# Mutating a Helical Minibinder Against an Orrella DUF1840 Protein

The starting design is a 94-residue minibinder with four helices, and its target is a DUF1840 domain-containing protein from Orrella.

Target sequence: MLVTFSSKADMDVMMMEKDARQVLTAAGKITGPEIPERGVFTVEQIDEALHSLQLAIGQESASMDRHPDDQDEDEDDRKPKTKEVVLLAQRASPLMQMMRKSKQANAPVMWETGSGW

Starting binder: SIERRIRRFAEVRFGPSPEEAAEAYVELFRERGLRPSERQRRRIADAFADYFTKLYREVLERRGLPDEAGEAAYEYSRQLRRELYKAVREIAAQ

Predicted complex (target, then binder):
Amino acid sequence: MLVTFSSKADMDVMMMEKDARQVLTAAGKITGPEIPERGVFTVEQIDEALHSLQLAIGQESASMDRHPDDQDEDEDDRKPKTKEVVLLAQRASPLMQMMRKSKQANAPVMWETGSGW
Amino acid sequence: SIERRIRRFAEVRFGPSPEEAAEAYVELFRERGLRPSERQRRRIADAFADYFTKLYREVLERRGLPDEAGEAAYEYSRQLRRELYKAVREIAAQ
Repeated sequence: MLVTFSSKADMDVMMMEKDARQVLTAAGKITGPEIPERGVFTVEQIDEALHSLQLAIGQESASMDRHPDDQDEDEDDRKPKTKEVVLLAQRASPLMQMMRKSKQANAPVMWETGSGW
Repeated sequence: SIERRIRRFAEVRFGPSPEEAAEAYVELFRERGLRPSERQRRRIADAFADYFTKLYREVLERRGLPDEAGEAAYEYSRQLRRELYKAVREIAAQ
């Protein structure tokens, strides 16, 4: 199942249900496995959601055994490591940008599950 | 090469790979008792790839533009999503 986030202030962000569950849980919107078919971050809720996401990203970062210097290698190889290692920060970044623009524009951020059938 | 970089960036910025997104739709077909062919699956994945590529190209072209361009980006994004779902429904009807 795909989940689409939308706002009048930015372009749509689409996620797989499992990734959306992780992000919505980290943002404080859900506590269980079920994602409401529709939902909203009101303008008043955006700052708290962003703060919660930043905390969750920091906790995931602290649990990773990575050194920034390893990323500064001069390689010609363009292939990425594995797609199985996608950090919460990378997955949440487009939504957080949408949230920042939405706060500035005084607009809510909405989501919808489904296939568009 | 630039097209490959556009596609990879779009996949990271806007969601799963085209293949992963197509399989999510295939699961909905299964719930309805349908079994999409491998050809239908490939065509659905191509539709998602096209959608992600267009979104990413729009982001690159809008980099550095004034904020009033945000409303135009929103409207274009909605149009692209409508076109995507129309294409997926047409493929599934074959």

The binder's second helix lies against the target's Leu2 and terminal Trp117. Its third helix meets target Met11 and Met14, and its fourth runs from the loop around target Asp12 back to Trp117. All structures here are computed, and every binding outcome is a prediction from the modeled interface, not a measurement.

Mutations are always in the binder. Each trial alters the current lead, the best design so far, which is initially the starting design.

## Trial 1: E20D and R32M

The predicted affinity of the E20D/R32M variant comes out behind the current lead's. In the lead's second helix, Glu20 only grazes target Met16, while Arg32 rests on target Trp117. The variant cannot be placed reliably, so its contacts are unknown. Losing arginine's polar tip is a possible cause.

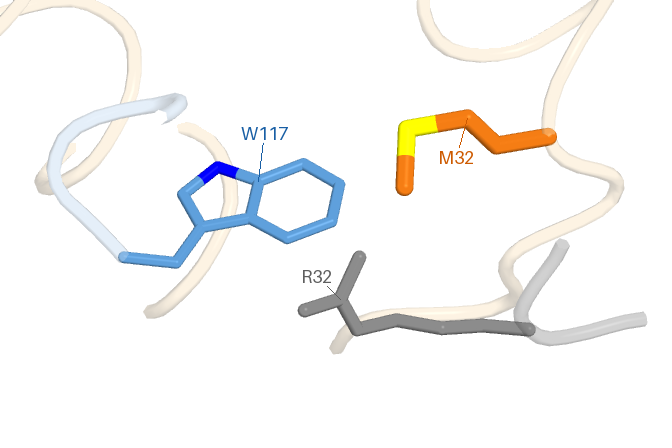
R32M is overlaid on the earlier pose near target Trp117, with the old side chain gray, the new one orange and target residues blue. Dashes in these pictures mark polar contacts in a single prediction; a bond that most other predictions lack is treated as absent in the text.

## Trial 2: A21S and A73L

With A21S and A73L, the binder is predicted to bind about as before. Position 21 in helix 2 loses its contact with target Leu2 on becoming serine. In helix 4, Leu73 meets target Met11 just as alanine did. The changes may be minor or may cancel, and the lead stays.

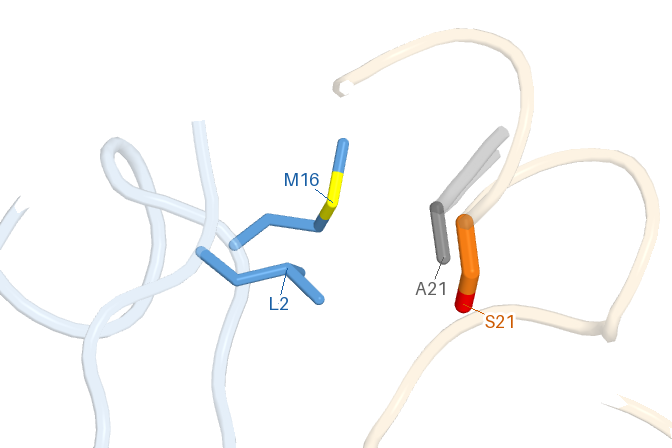
A21S is shown with target Leu2 and Met16.

## Trial 3: F29Y and R81K

Put simply, F29Y and R81K make the binder stick less tightly in the prediction. The lead's Phe29, in helix 2, touches target Trp117, and its Arg81, in helix 4, lies against target Thr4 and forms a salt bridge with Asp12. No dependable pose emerges for the variant. Lysine keeps the charge but may lack the necessary reach and hydrogen-bonding geometry.

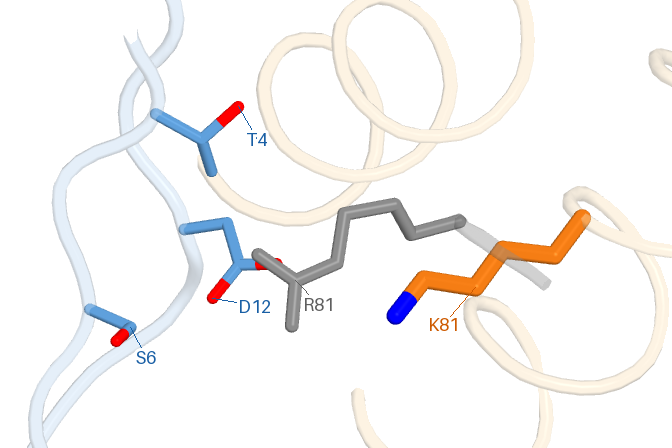
R81K is overlaid on the earlier pose beside target Thr4, Ser6 and Asp12.

## Trial 4: E11W and G15I

E11W with G15I is roughly neutral for predicted binding. Neither glutamate nor tryptophan at position 11 in helix 1 holds a lasting target contact. In the following loop, Gly15 makes a backbone hydrogen bond to target Arg91, whereas Ile15 merely brushes target Met14. The added hydrophobic bulk apparently finds little to bury, and the lead is unchanged.

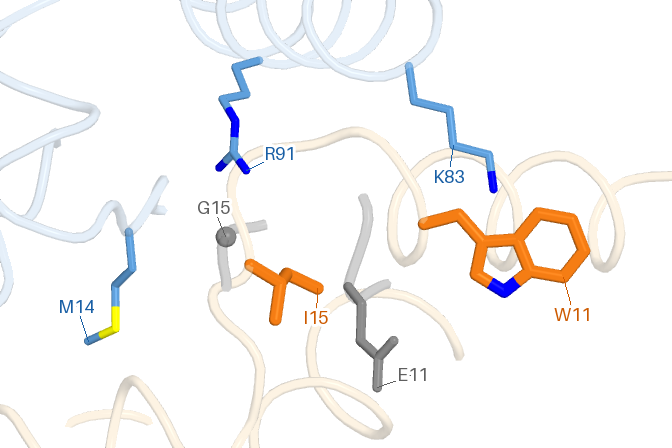
G15I and E11W are shown with target Met14, Lys83 and Arg91.

## Trial 5: L28E and Y74L

Carrying L28E and Y74L, the binder is predicted to bind more weakly than the current lead. The lead's Leu28, in helix 2, sits against target Trp117, and its Tyr74, in helix 4, against target Ser7 and Lys8. The variant's placement is uncertain. Putting a charge where leucine covers an aromatic ring could be costly, although Y74L may also contribute.

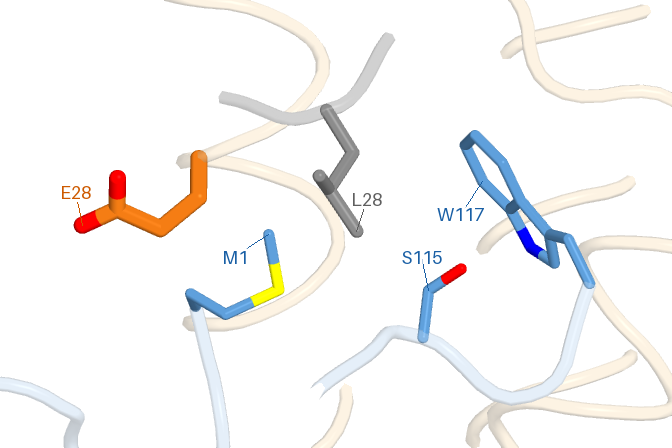
L28E is overlaid on the earlier pose near target Met1, Ser115 and Trp117.

## Trial 6: L55M and Y74V

The computed affinity of the L55M/Y74V variant comes out ahead, making it the current lead. Met55 in helix 3 keeps leucine's contact with target Met11. The smaller Val74 shifts from target Ser7 and Lys8 to Lys8 and Asp10.

Elsewhere, binder Glu11 gains a backbone hydrogen bond to target Arg91 and binder Leu28 reaches target Gly114, while binder Tyr25 leaves target Trp117. The binder seems to reseat itself, though neither mutation can be credited alone.

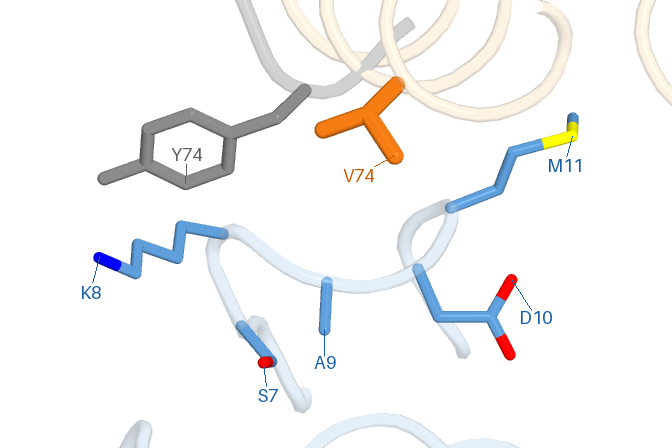
Y74V is shown beside the target loop from Ser7 to Met11.

## Trial 7: R13Y and P16M

With R13Y and P16M, the binder is predicted to bind far less readily. The lead's Arg13, in helix 1, hydrogen-bonds to the backbone of target Met11 and Asp12 and touches Val13 and Pro94. Its loop residue Pro16 rests on target Met16 and Lys83. The variant has no trustworthy pose, perhaps because tyrosine cannot reproduce arginine's hydrogen bonds.

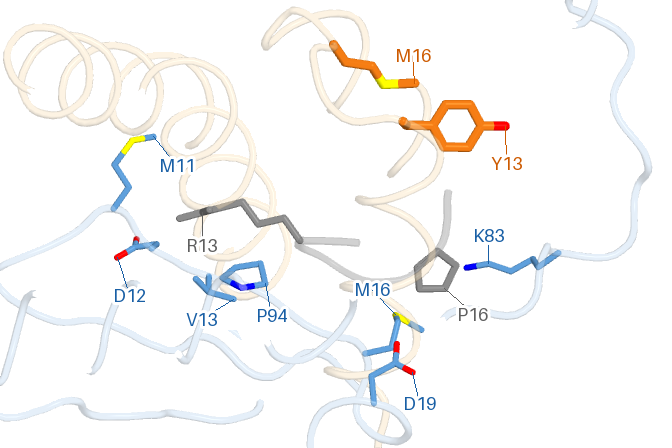
R13Y and P16M are overlaid on the earlier pose among target residues including Met11, Asp12, Met16 and Lys83.

## Trial 8: P16M and Y25V

P16M and Y25V make the modeled binder stick much more tightly, and this variant becomes the current lead. Binder Met16 spreads across target Leu2, Met14, Met15 and Met16, a hydrophobic strand surface well suited to a flexible nonpolar chain. Val25 in helix 2 retains target Leu2 and adds Trp117.

Binder Leu28 and Phe48 also gain contact with target Trp117, and binder Arg32 trades its packing there for a hydrogen bond to the target's Gly114 backbone. Removing the tyrosine may make room for this arrangement. Since P16M appears here too, R13Y is the likelier culprit in Trial 7.

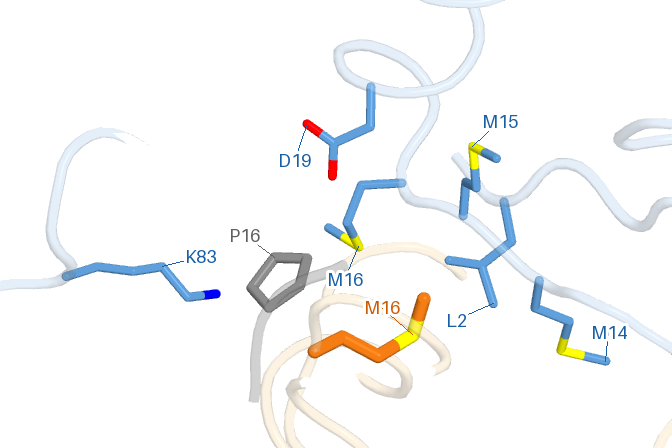
P16M is shown with target residues including Leu2, Met14, Met15 and Met16.

## Trial 9: G15K and Y85S

G15K with Y85S is a large loss for predicted binding. Lys15 gains packing against target Gln90 and Arg91 and a hydrogen bond to the Gln90 backbone, but binder Glu11 and Val12 lose their backbone bonds to target Arg91. In helix 4, Tyr85 hydrogen-bonds to target Thr4 and Glu112 and covers Gly116 and Trp117. Serine keeps none of these contacts, probably because it is too short.

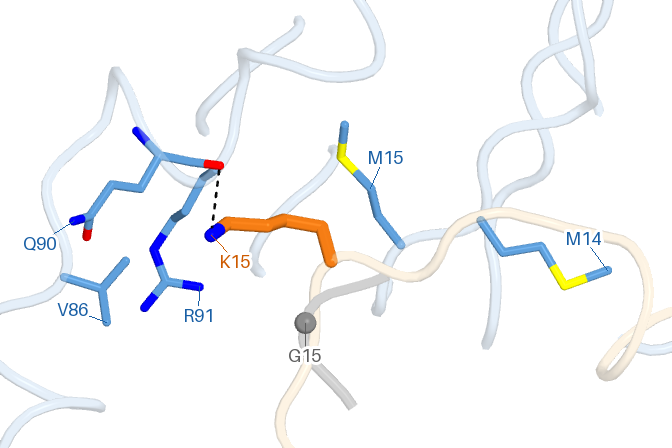
G15K is shown with target Met14, Met15, Val86, Gln90 and Arg91.

## Trial 10: E58L and D67E

Carrying E58L and D67E, the binder is expected to bind more strongly, and it becomes the current lead. Leu58 in helix 3 meets target Met11 as glutamate did, plausibly offering a better nonpolar partner. Loop position 67 has no persistent target contact before or after.

Binder Arg62 gains a salt bridge with target Asp10, although it also approaches the like-charged Lys101. Some contacts disappear, including binder Tyr85's hydrogen bond to target Glu112, so the source of the gain is uncertain.

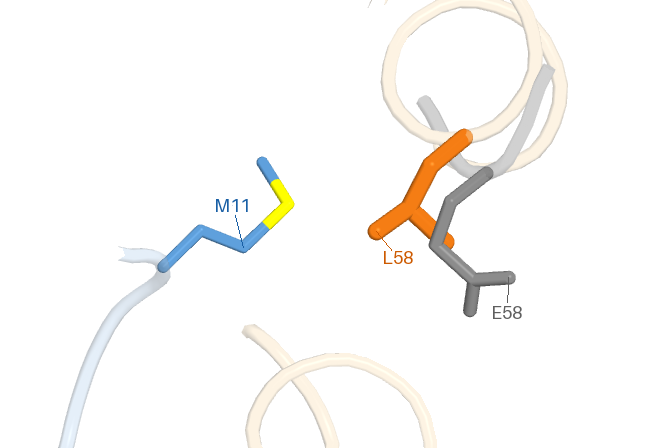
E58L is shown with target Met11.

## Trial 11: R32F and R89N

The predicted affinity of the R32F/R89N variant falls far behind the current lead's. Binder Arg32 hydrogen-bonds to the backbone of target Gly114 and Trp117. Binder Arg89, in helix 4, bonds to the target's Gly116 backbone and lies against Trp117. Neither replacement stays in contact: phenylalanine's ring cannot donate these bonds, and asparagine is probably too short.

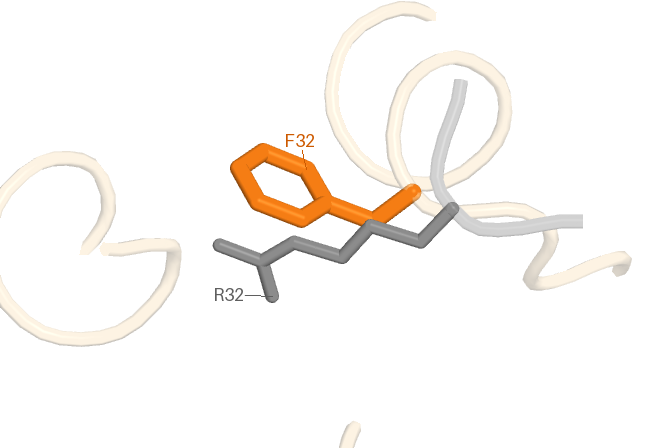
R32F is shown with the old binder overlaid on the new pose and no target residue close enough to draw.

## Trial 12: L28E and V59S

With L28E and V59S, the binder is predicted to bind less readily. Glu28 hydrogen-bonds to target Ser115 and Trp117, replacing leucine's packing on Met1, Gly114 and Trp117. Binder Arg32 also loses its bond to target Gly114. Position 59 in helix 3 only skims target Met11 in either form. Together with Trial 5, this suggests that nonpolar packing suits position 28 better than charge.

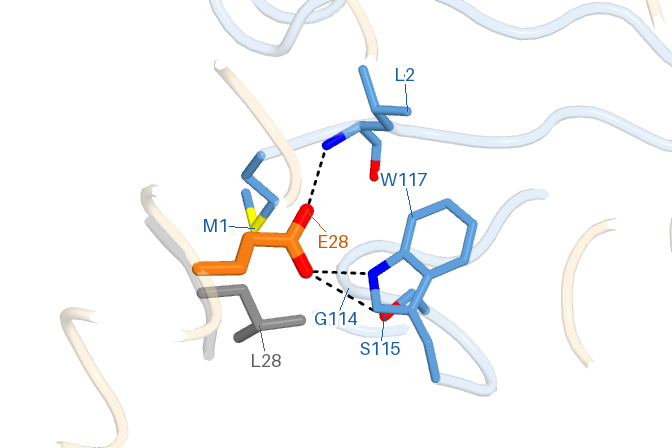
L28E is shown with target Met1, Leu2, Gly114, Ser115 and Trp117.

## Trial 13: E11L and R32W

E11L and R32W make the binder stick far less tightly in the prediction, with no reliable pose. The lead's Glu11 bonds to target Arg91 through the backbone, which leucine could in principle preserve. Tryptophan, however, is unlikely to reproduce binder Arg32's bonds to the target's tail. Every replacement of Arg32 has fared worse, though always alongside another mutation.

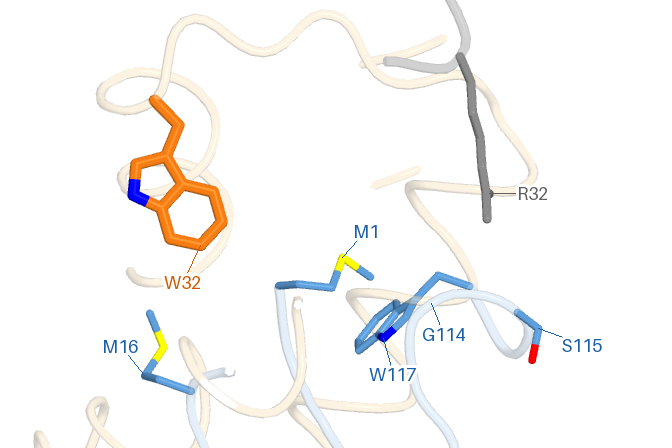
R32W is overlaid on the earlier pose near target residues including Gly114, Ser115 and Trp117.

## Trial 14: R78L and V88L

R78L with V88L is a large loss for computed binding. In helix 4, Arg78 forms a salt bridge with target Asp12 and a hydrogen bond to the Ser7 backbone, and leucine supplies neither. Leu88 still touches target Trp117, but binder Val25 loses target Leu2, and binder Leu28 loses target Met1 and Gly114. Both the missing charge and crowding around the tryptophan may matter.

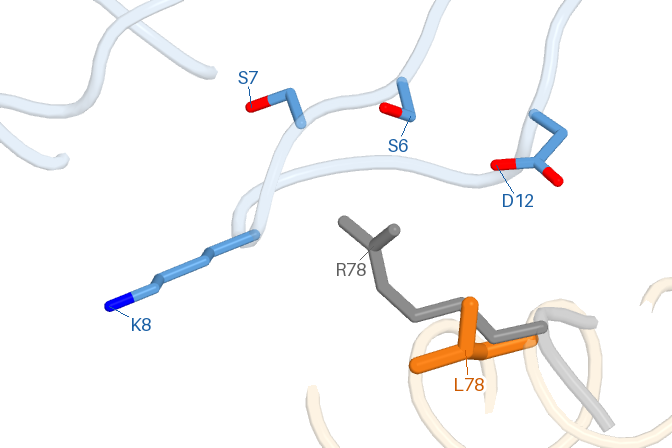
R78L is shown with target Ser6, Ser7, Lys8 and Asp12.

## Trial 15: M16Y and F48K

Carrying M16Y and F48K, the binder is predicted to bind much more weakly than the current lead, and its position is unresolved. A rigid tyrosine may fit poorly where binder Met16 follows the target's methionine-rich strand. In helix 3, lysine introduces charge where Phe48 contacts target Leu2 and Trp117. Either change could disrupt hydrophobic packing.

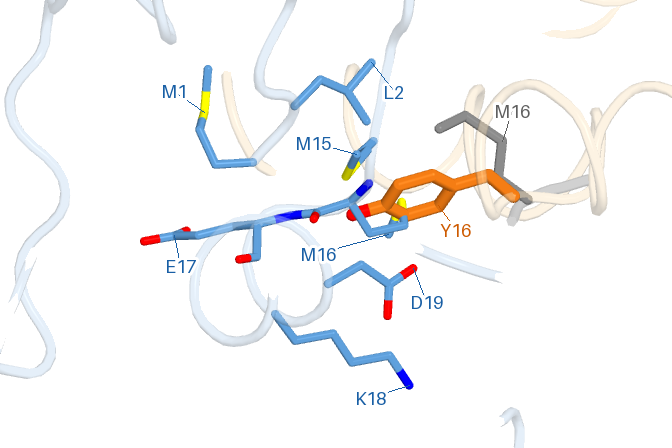
M16Y is overlaid on the earlier pose near target Met1, Leu2 and the stretch from Met15 to Asp19.

## Trial 16: A69V and R81M

The modeled affinity of the A69V/R81M variant comes out far behind, and no convincing pose is found. The lead's loop residue Ala69 makes no regular target contact, whereas its Arg81 forms salt bridges with target Asp12 and Glu112. Losing these is the likelier cause. Trial 3 hints that even lysine is an inadequate substitute.

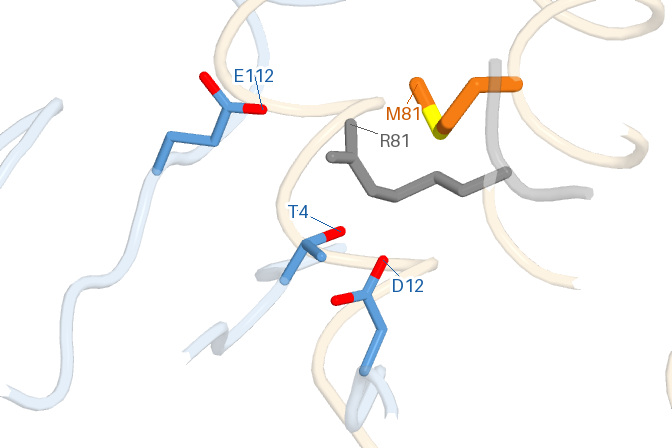
R81M is overlaid on the earlier pose beside target Thr4, Asp12 and Glu112.

## Trial 17: F48Y and A73E

With F48Y and A73E, the binder is expected to bind less readily. Tyr48 keeps target Leu2 but loses Trp117, and binder Val25 loses both. Position 73 has only marginal contact with target Met11 either way. The added hydroxyl may disturb the nonpolar cluster, consistent with the lysine variant in Trial 15.

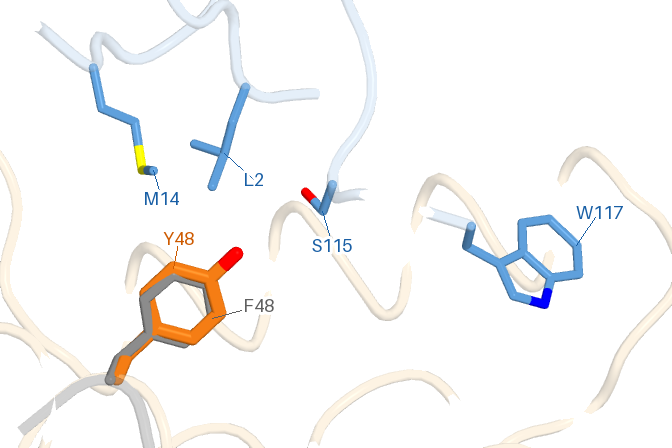
F48Y is shown with target Leu2, Met14, Ser115 and Trp117.

## What the target asks of a binder

The best design comes from Trial 10 and carries P16M, Y25V, L55M, E58L, D67E and Y74V. It has a confidently modeled interface and is predicted to bind far better than the start.

Final binder: SIERRIRRFAEVRFGMSPEEAAEAVVELFRERGLRPSERQRRRIADAFADYFTKMYRLVLERRGLPEEAGEAAVEYSRQLRRELYKAVREIAAQ

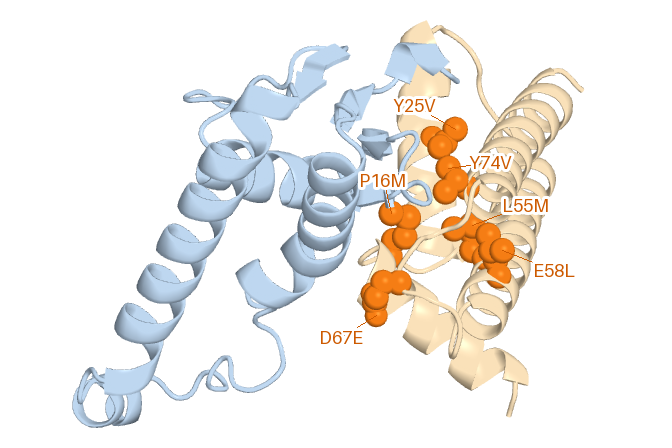
The final complex is shown with the target pale blue, the binder pale orange and the changed side chains as orange spheres.

Because mutations came in pairs, preferences at single positions remain inferences. The predictions favor nonpolar cover over the target's Leu2, methionine-rich strand and Trp117. On the binder, this means flexible Met16, compact Val25, Leu28, Phe48 and Val88. Binder Met55 and Leu58 provide similar cover for target Met11, with a small Val74 beside that loop.

Around these patches, the predictions favor long polar side chains. Binder Arg78 and Arg81 pair with target Asp12, and Arg81 also with target Glu112. Binder Arg13, Arg32 and Arg89 hydrogen-bond to the target backbone, while binder Tyr85 links target Thr4 to the tail.

The models argue against replacing these arginines, shrinking binder Tyr85, or adding charge or polarity at binder positions 28 and 48. New hydrogen bonds appear to be a poor trade when they displace established packing.